Engineer: Which surface of the target does the binder cover, and what are the starting sequences?

Analyst: It covers a largely hydrophobic face, edged with charged residues, on the helices toward the C-terminus of a helix-turn-helix transcriptional regulator from Eubacteriales. All structures and outcomes here are a computational model's reading of the interface, with no laboratory measurement behind them.

Engineer: So we have this target: MYSHFIGQRITQLRLEKDISEYQLSLELGLSKSYIQGITSGKSQPSVKQLLNICDYFGITPAQFFDTDPAATLLFHETVNTLKGLNDSDIKLILNFAQRIQELTSEKLPSPPSVPASNCPIIPQK

And this starting minibinder, of 79 residues: SLSKEEKERAISELESFIKANLSGEAAIAVHHAAKFIKILRKGDKEENVKEAKELFKEIKKNPKLVEAAKELLEEYKKQ

Predicted complex (target, then binder):
């Protein structure tokens, strides 16, 4: 639950400040690969480190775990970029978004719809 | 080309996609992809090609997204 979310949330906040993972690690007074380890999923911050990250970004822990994307500059910057693209490019990005949703989704197939003639029981592996 | 209504609807679908994927991984990928296409439209100057390559690498850091990233580039080239 937390390793993917924490790394992605830090990336959102970092990009809003337009700083690198290396620079963020140094600004936190930590090893130069610290943030990369978190964003790659190799490690997680301690509670103390997470609180320090929140202090650095000027947010509370509640705000760190708040998933309202309208409150982030990354969301607004992405939407502004999309509005500046021509029609065919917006369609490319929409197709890309739909494609990555398919590739990153771990939805179980609905047994009564998708595999109508298959066994309705446990999926393979 | 898209009508104004079709363009607005496509952007609204992307906004909804970004909001629905609040874990940030898909939203970050869409962010990088939008910038990638934008920089490609600026032309073949060395600086633009270099920036485009970096954005493409950022998307491909997630191995699950490599296929989608390649498809995005291939569809762009068809235009």
């Amino acid at each position: 639950m937390y390793s993917h979310f924490i790394g992605q949330r830090i990336t959102q906040l970092r990009l809003e400040k337009d700083i690198s993972e290396y620079q963020l690690s140094l600004e936190l007074g930590l090893s130069k690969s610290y943030i990369q380890g978190i964003t790659s999923g190799k490690s997680q911050p301690s509670v103390k480190q997470l609180l320090n990250i929140c202090d650095y970004f000027g947010i509370t822990p509640a705000q760190f775990f708040d998933t309202d994307p309208a409150a982030t500059l990354l969301f607004h910057e992405t939407v502004n970029t999309l509005k500046g693209l021509n029609d065919s490019d917006i369609k490319l990005i929409l197709n890309f978004a739909q494609r990555i949703q398919e590739l990153t989704s771990e939805k179980l197939p609905s047994p009564p719809s998708v595999p109508a003639s298959n066994c309705p029981i446990i999926p393979q592996k | 080309s898209l009508s104004k209504e079709e363009k607005e609807r496509a952007i609204s679908e992307l906004e909804s996609f970004i909001k629905a994927n609040l874990s940030g991984e898909a939203a970050i990928a869409v962010h990088h992809a939008a910038k990638f296409i934008k920089i490609l439209r600026k032309g073949d100057k060395e600086e633009n090609v270099k920036e485009a390559k970096e954005l493409f690498k950022e998307i491909k850091k997630n191995p699950k997204l490599v296929e989608a990233a390649k498809e995005l580039l291939e569809e762009y080239k068809k235009q």

How do they fit together?

Analyst: The binder's first helix lies along target F75, L82, I90 and L94. Its second crosses target T78, T81, I93 and F96, and its fourth meets target L92, F96 and R99. Each round makes substitutions in the binder and is compared with the parent sequence, the best design up to that point.

Engineer: Round one is L22M, in the loop after the first helix. What happens?

Analyst: Predicted binding stays about the same. Binder L22 rests against target P69, whereas methionine finds no lasting partner, so that contact appears dispensable. The starting design remains the parent sequence.

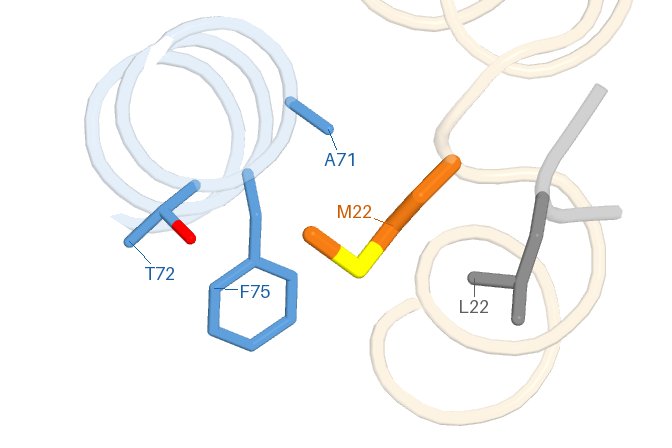
L22M near target A71, T72 and F75, with the old binder overlaid on the new pose, the old side chain gray, the new one orange and target residues blue. The close-ups each come from a single predicted structure, whose polar contacts are dashed; a bond that most other predictions lack is treated as absent in the text.

Engineer: What about E15D+I37Q, in the first and second helices?

Analyst: The pair is expected to reduce affinity. Binder D15 keeps the glutamate's contacts with target F75 and V79. Binder I37 lies against target D89 and I93, while glutamine hydrogen-bonds to D89 and touches L85 but leaves I93. The polar bond may be poor compensation for hydrophobic packing, though either substitution could be responsible.

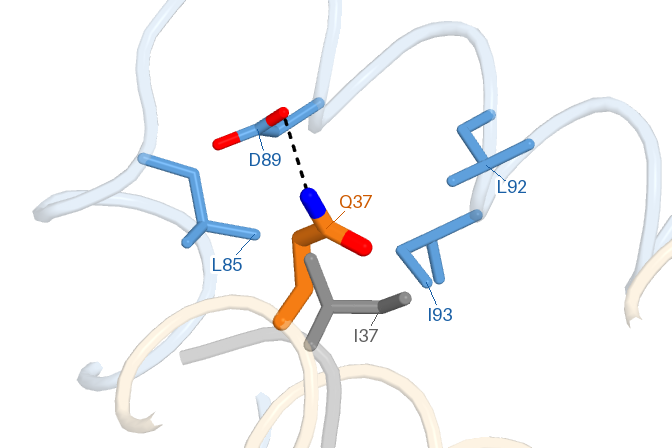
I37Q with target L85, D89, L92 and I93.

Engineer: Next is I11V+L72Q, in the first and fourth helices.

Analyst: The modelled interface deteriorates sharply, and the binder can no longer be placed reliably. In the parent sequence, I11 meets target K83 and I90, and L72 covers target L92 and F96. Shrinking one hydrophobic side chain and making another polar could weaken both patches, but the effects cannot be separated.

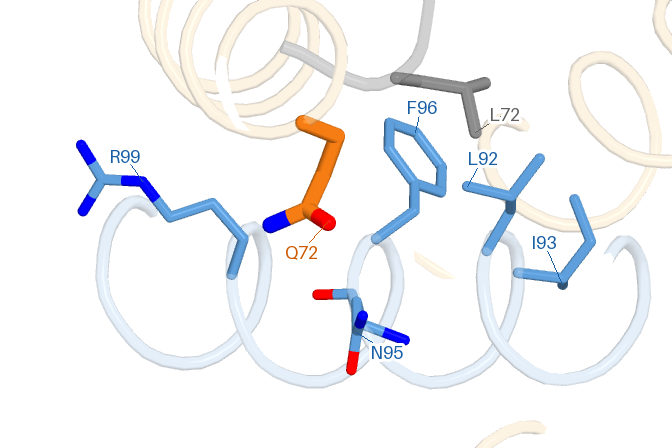
L72Q near target L92, F96 and R99, with the variant overlaid on the earlier pose.

Engineer: And E71Q+L72I, side by side in the fourth helix?

Analyst: These are predicted to impair binding severely, again leaving the pose uncertain. Glutamine lacks the charge that binder E71 uses for its salt bridge with target R99. Isoleucine is hydrophobic, but branches closer to the backbone than leucine and may fit target L92 and F96 less well. Either could matter.

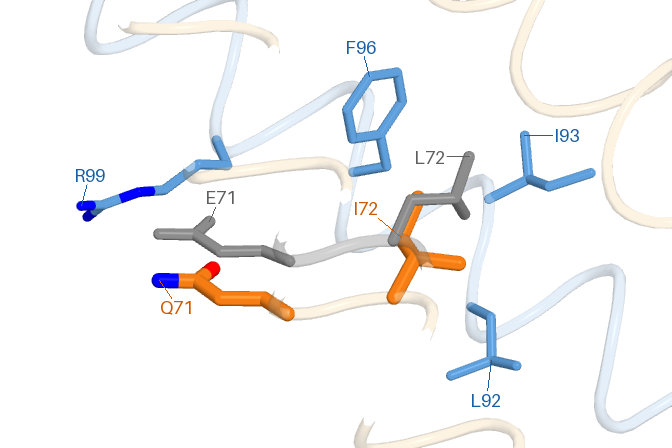
E71Q+L72I with target L92, I93, F96 and R99.

Engineer: How does L14I fare in the first helix?

Analyst: Expected affinity hardly moves. Like leucine, binder I14 contacts target L82, I93 and L94, so this hydrophobic patch seems to accept either shape. The parent sequence stays.

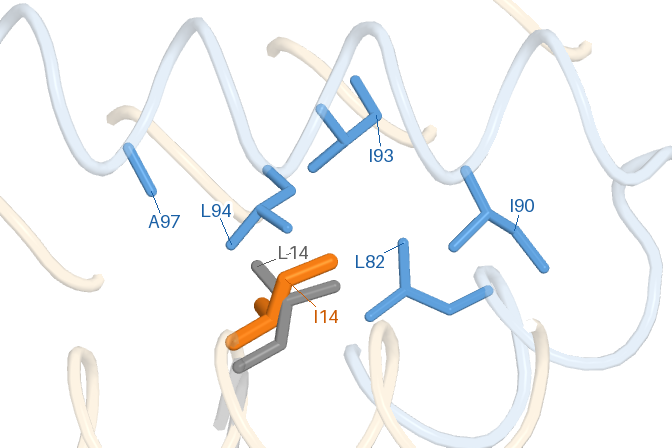
L14I among target L82, I90, I93, L94 and A97.

Engineer: Back in the loop, what does L22N do?

Analyst: The modelled interaction is essentially unchanged. Asparagine only grazes target T67 and P69, and the backbone of binder S23 gains a hydrogen bond to target Q12. Together with the methionine result, this suggests that position 22 need not be hydrophobic.

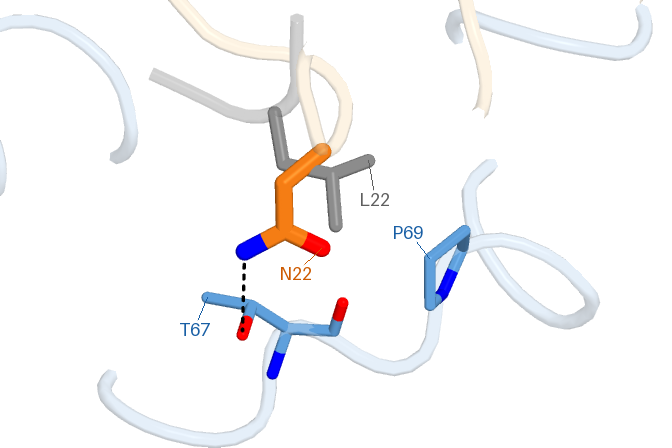
L22N beside target T67 and P69.

Engineer: Then S23K+R41E, in that loop and the second helix?

Analyst: The modelled interaction gets weaker. Binder S23 only brushes target Q8, and lysine makes no persistent contact. Binder R41 forms a salt bridge with target D89, whereas glutamate hydrogen-bonds to target N86 but puts a negative charge beside D89. Repulsion is a plausible cause, although the lysine may contribute.

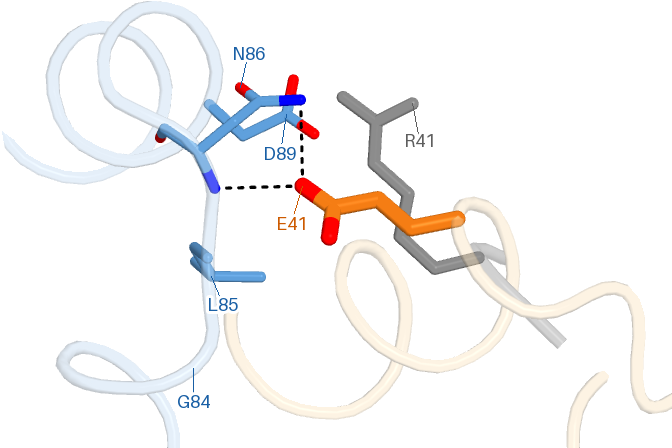
R41E near target L85, N86 and D89, with the old binder overlaid on the new pose.

Engineer: What comes of L14V?

Analyst: There is little difference in predicted affinity. The shorter valine holds target L82 and L94 but no longer reaches I93, while binder I11 picks up target L82. A neighbour may be making up for the lost bulk. We still have the starting design as parent sequence.

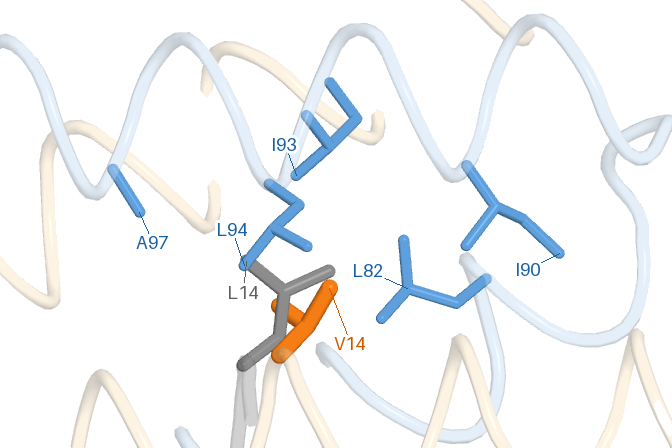
L14V among target L82, I90, I93, L94 and A97.

Engineer: And A34G, in the second helix?

Analyst: It is expected to reduce affinity greatly. The methyl group of binder A34 sits against target T81, and glycine only skims the surface. Binder I37 also loses target I93, and binder K38 loses target L85. Glycine probably both leaves a gap and makes this stretch of helix less stable.

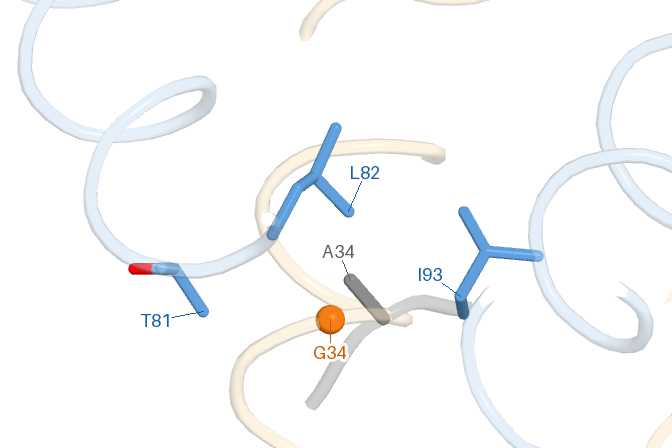
A34G facing target T81, L82 and I93.

Engineer: Round ten is E13R+I18L, both in the first helix.

Analyst: The modelled interface improves, and this becomes the parent sequence. Binder R13 touches target L94 as glutamate does, and L18 keeps isoleucine's partners, target F75 and T78. The contacts therefore don't explain the gain. Leucine may fit better, and both new residues generally favor helices, but neither can be credited alone.

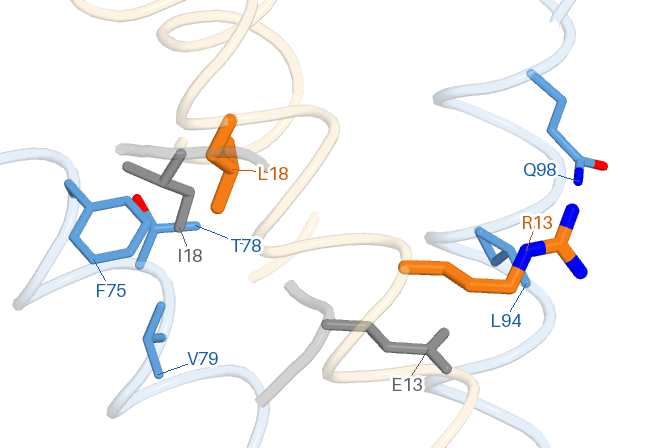
E13R+I18L with target F75, T78, V79, L94 and Q98.

Engineer: On that background, what does F56Y do in the third helix?

Analyst: Modelled binding is much as before. Neither ring makes sustained contact with the target, so the added hydroxyl has no evident role at the interface. The parent sequence keeps F56.

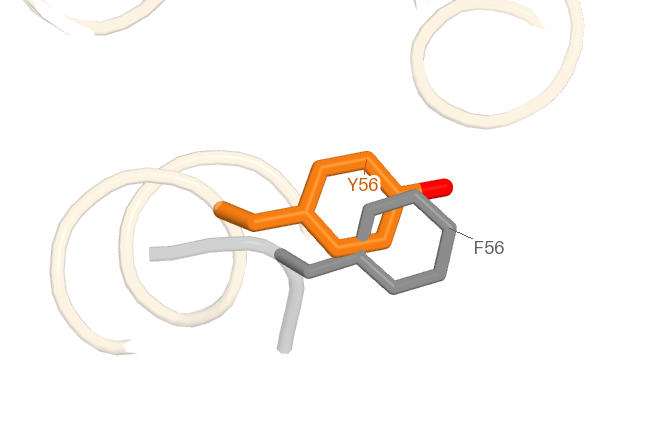
F56Y, with no target residue close enough to be drawn.

Engineer: What about F17Y, in the first helix?

Analyst: This is predicted to impair binding. Both rings lie against target A97 and Q101, but with tyrosine, binder L18 loses target T78 and binder L22 loses target A71. Accommodating the hydroxyl may shift this end of the helix, and new contacts elsewhere apparently fail to compensate.

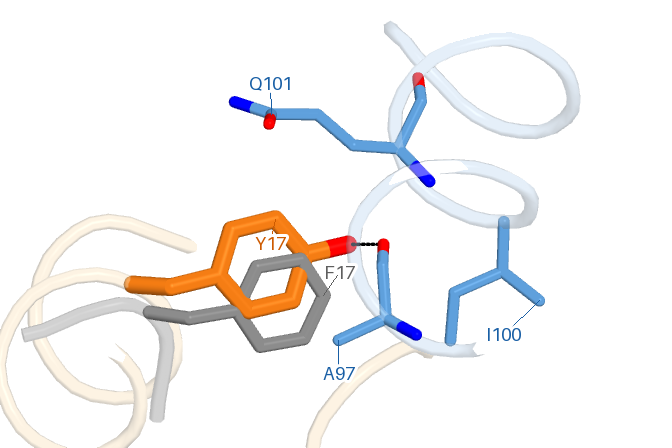
F17Y near target A97, I100 and Q101, with the old binder overlaid on the new pose.

Engineer: How does A34T turn out?

Analyst: The modelled interaction weakens. Threonine keeps the contacts that alanine now makes with target T81 and L82, but binder I59 loses target F96. Threonine is bulkier, more polar and less suited to a helix. Since glycine also fares poorly, the site seems to favor alanine's small methyl group on a firm helix.

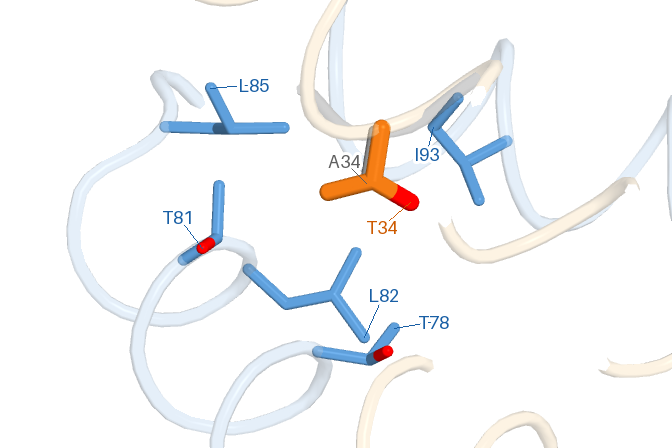
A34T facing target T78, T81, L82, L85 and I93.

Engineer: Next is K7R+L72T, near opposite ends of the binder.

Analyst: Together they are expected to reduce affinity. Binder R7 keeps lysine's contact with target I90 and its hydrogen bond to the L85 backbone, adding a bond to the K83 backbone and a salt bridge with D87. Binder T72 still touches target L92 and F96, though it offers less hydrophobic surface, and binder I59 loses F96. Every variant lacking L72 has done worse, which casts suspicion there, but each carries a second substitution.

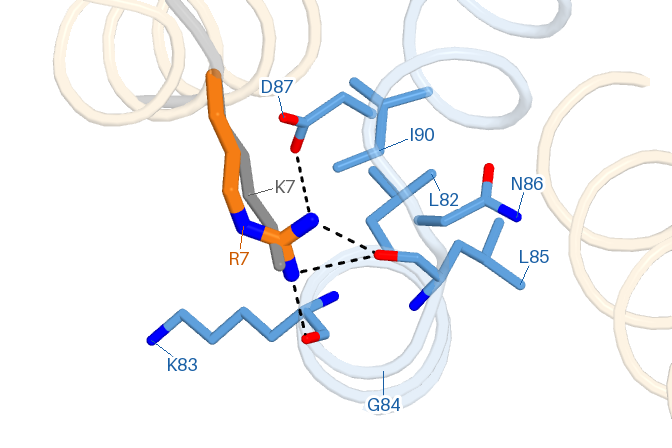
K7R with target K83, L85, D87 and I90.

Engineer: And A33L, in the second helix?

Analyst: The modelled interface deteriorates badly. Leucine contacts target F96 just as alanine does, but binder I59 loses that ring and binder K38 loses target L85. The larger side chain probably crowds a tight space and displaces the surrounding helices.

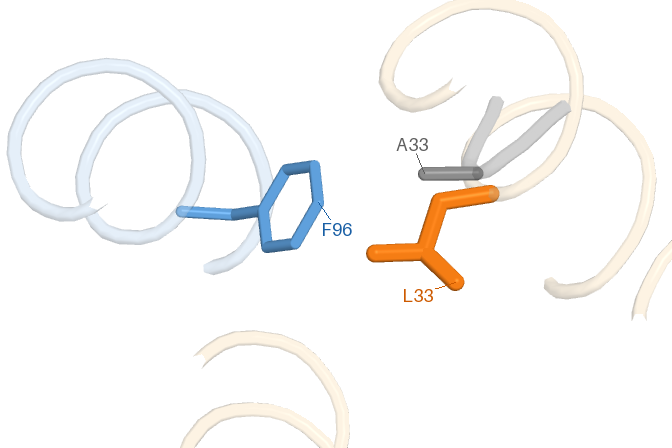
A33L against target F96, with the old binder overlaid on the new pose.

Engineer: What is the result of L18N, in the first helix?

Analyst: Predicted affinity drops steeply. Asparagine still touches target F75 but gives up leucine's contact with T78. Nearby, binder E15 loses target V79 and binder K19 loses target F75. A short polar side chain seems a poor match for this patch, where isoleucine and leucine both sit well.

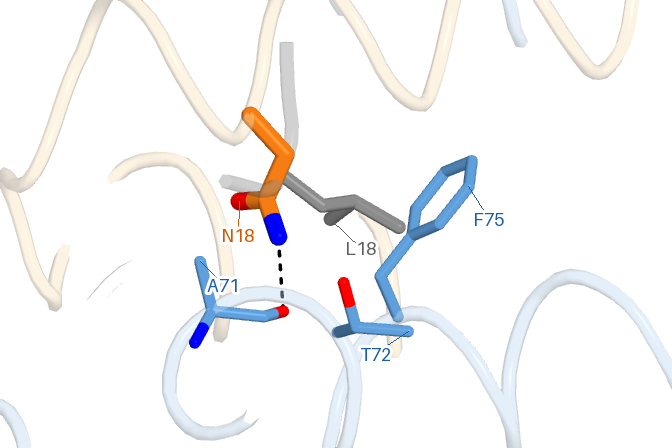
L18N near target A71, T72 and F75, with the old binder overlaid on the new pose.

Engineer: And L18G+A26R, in the first and second helices?

Analyst: The modelled interaction gets much weaker. Binder G18 loses target T78 and scarcely reaches F75. Binder A26 only grazes target I100, while arginine hydrogen-bonds to target T104. Given the asparagine result, removing leucine is the likelier cause, though arginine's effect is not isolated.

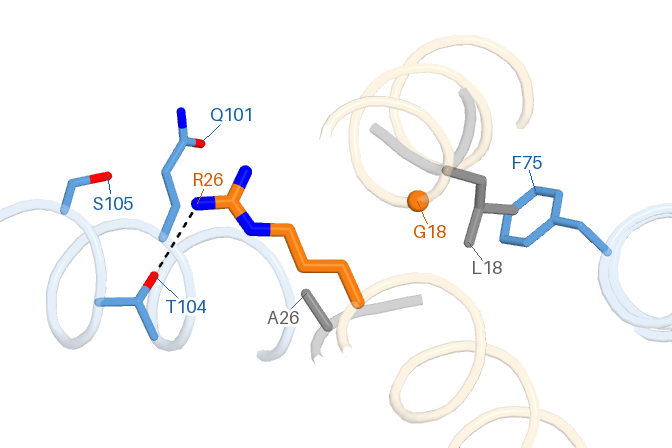
L18G+A26R with target F75, Q101, T104 and S105, with the old binder overlaid on the new pose.

Engineer: What does A26L do by itself?

Analyst: It leaves expected affinity about level. Leucine turns alanine's glancing contact with target I100 into a fuller one, so there appears to be room here, but filling it brings no clear benefit. The parent sequence still carries only E13R+I18L.

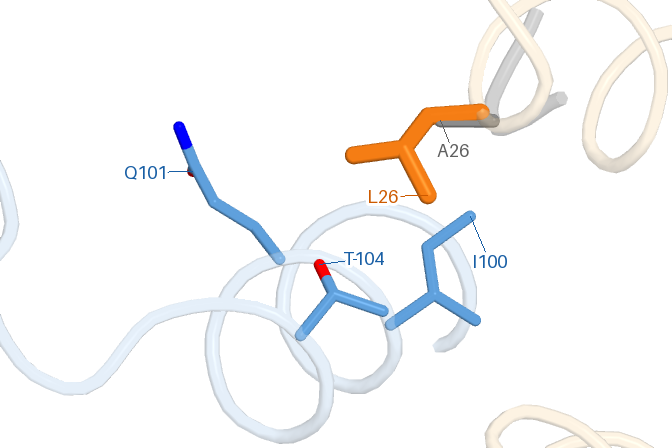
A26L beside target I100, Q101 and T104.

Engineer: How about S23G, in the loop between the first two helices?

Analyst: It is predicted to improve binding and joins the parent sequence. Serine and glycine both only brush target D68 and A71, so the contacts offer no explanation. Glycine allows backbone angles that other residues disfavor, which may ease the turn between the helices.

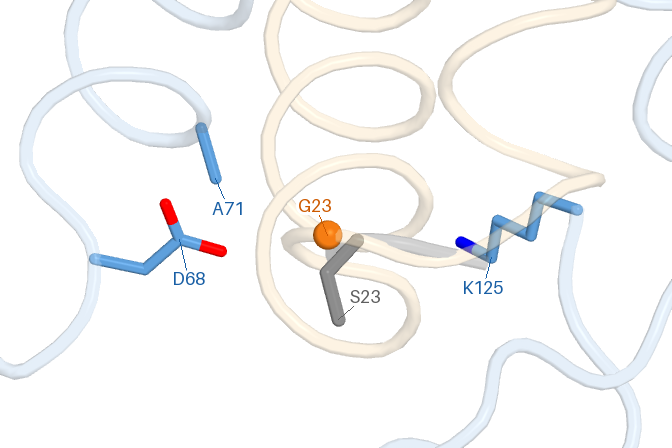
S23G near target D68, A71 and K125.

Engineer: Which design comes out best overall?

Analyst: The one carrying E13R+I18L+S23G. Its modelled interaction is much stronger than that of the starting design, and the interface is predicted with confidence. Its sequence is: SLSKEEKERAISRLESFLKANLGGEAAIAVHHAAKFIKILRKGDKEENVKEAKELFKEIKKNPKLVEAAKELLEEYKKQ

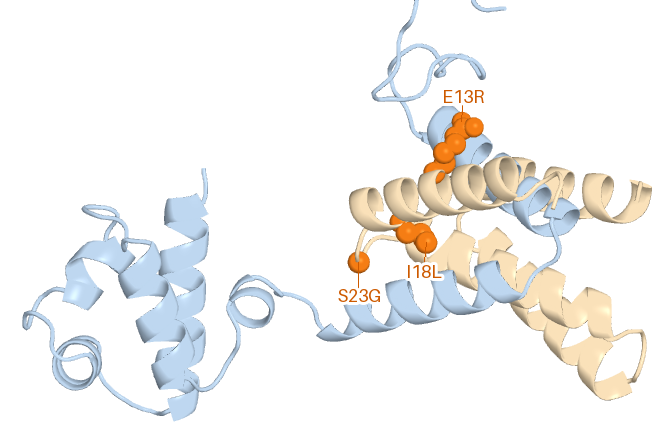
The whole final complex, with the target pale blue, the binder pale orange and the side chains that differ from the start as orange spheres.

Engineer: So what does this target want from a binder?

Analyst: The predictions favor hydrophobic side chains closely fitted to its helical face. That means leucine at binder position 18 against target F75 and T78, and phenylalanine at 17 against target A97 and Q101. Position 14, over target L82 and L94, accepts leucine, isoleucine or valine. Binder A33 and A34 are best left as alanines, facing target F96 and T81 respectively.

The paired substitutions give less certain support for keeping binder I11 on target I90, I37 on target I93, and L72 on target L92 and F96. The same goes for the salt bridges at the edges, binder R41 with target D89 and binder E71 with target R99. The best design also has arginine at 13, whose own contribution is unresolved, and glycine in the loop at 23, while positions 22, 26 and 56 show some tolerance.

The predictions argue against asparagine or glycine at 18, tyrosine at 17, extra bulk at 33 or 34, glycine at 34, and probably a negative charge beside target D89. An added hydrogen bond is no assurance of better predicted binding when the hydrophobic fit suffers.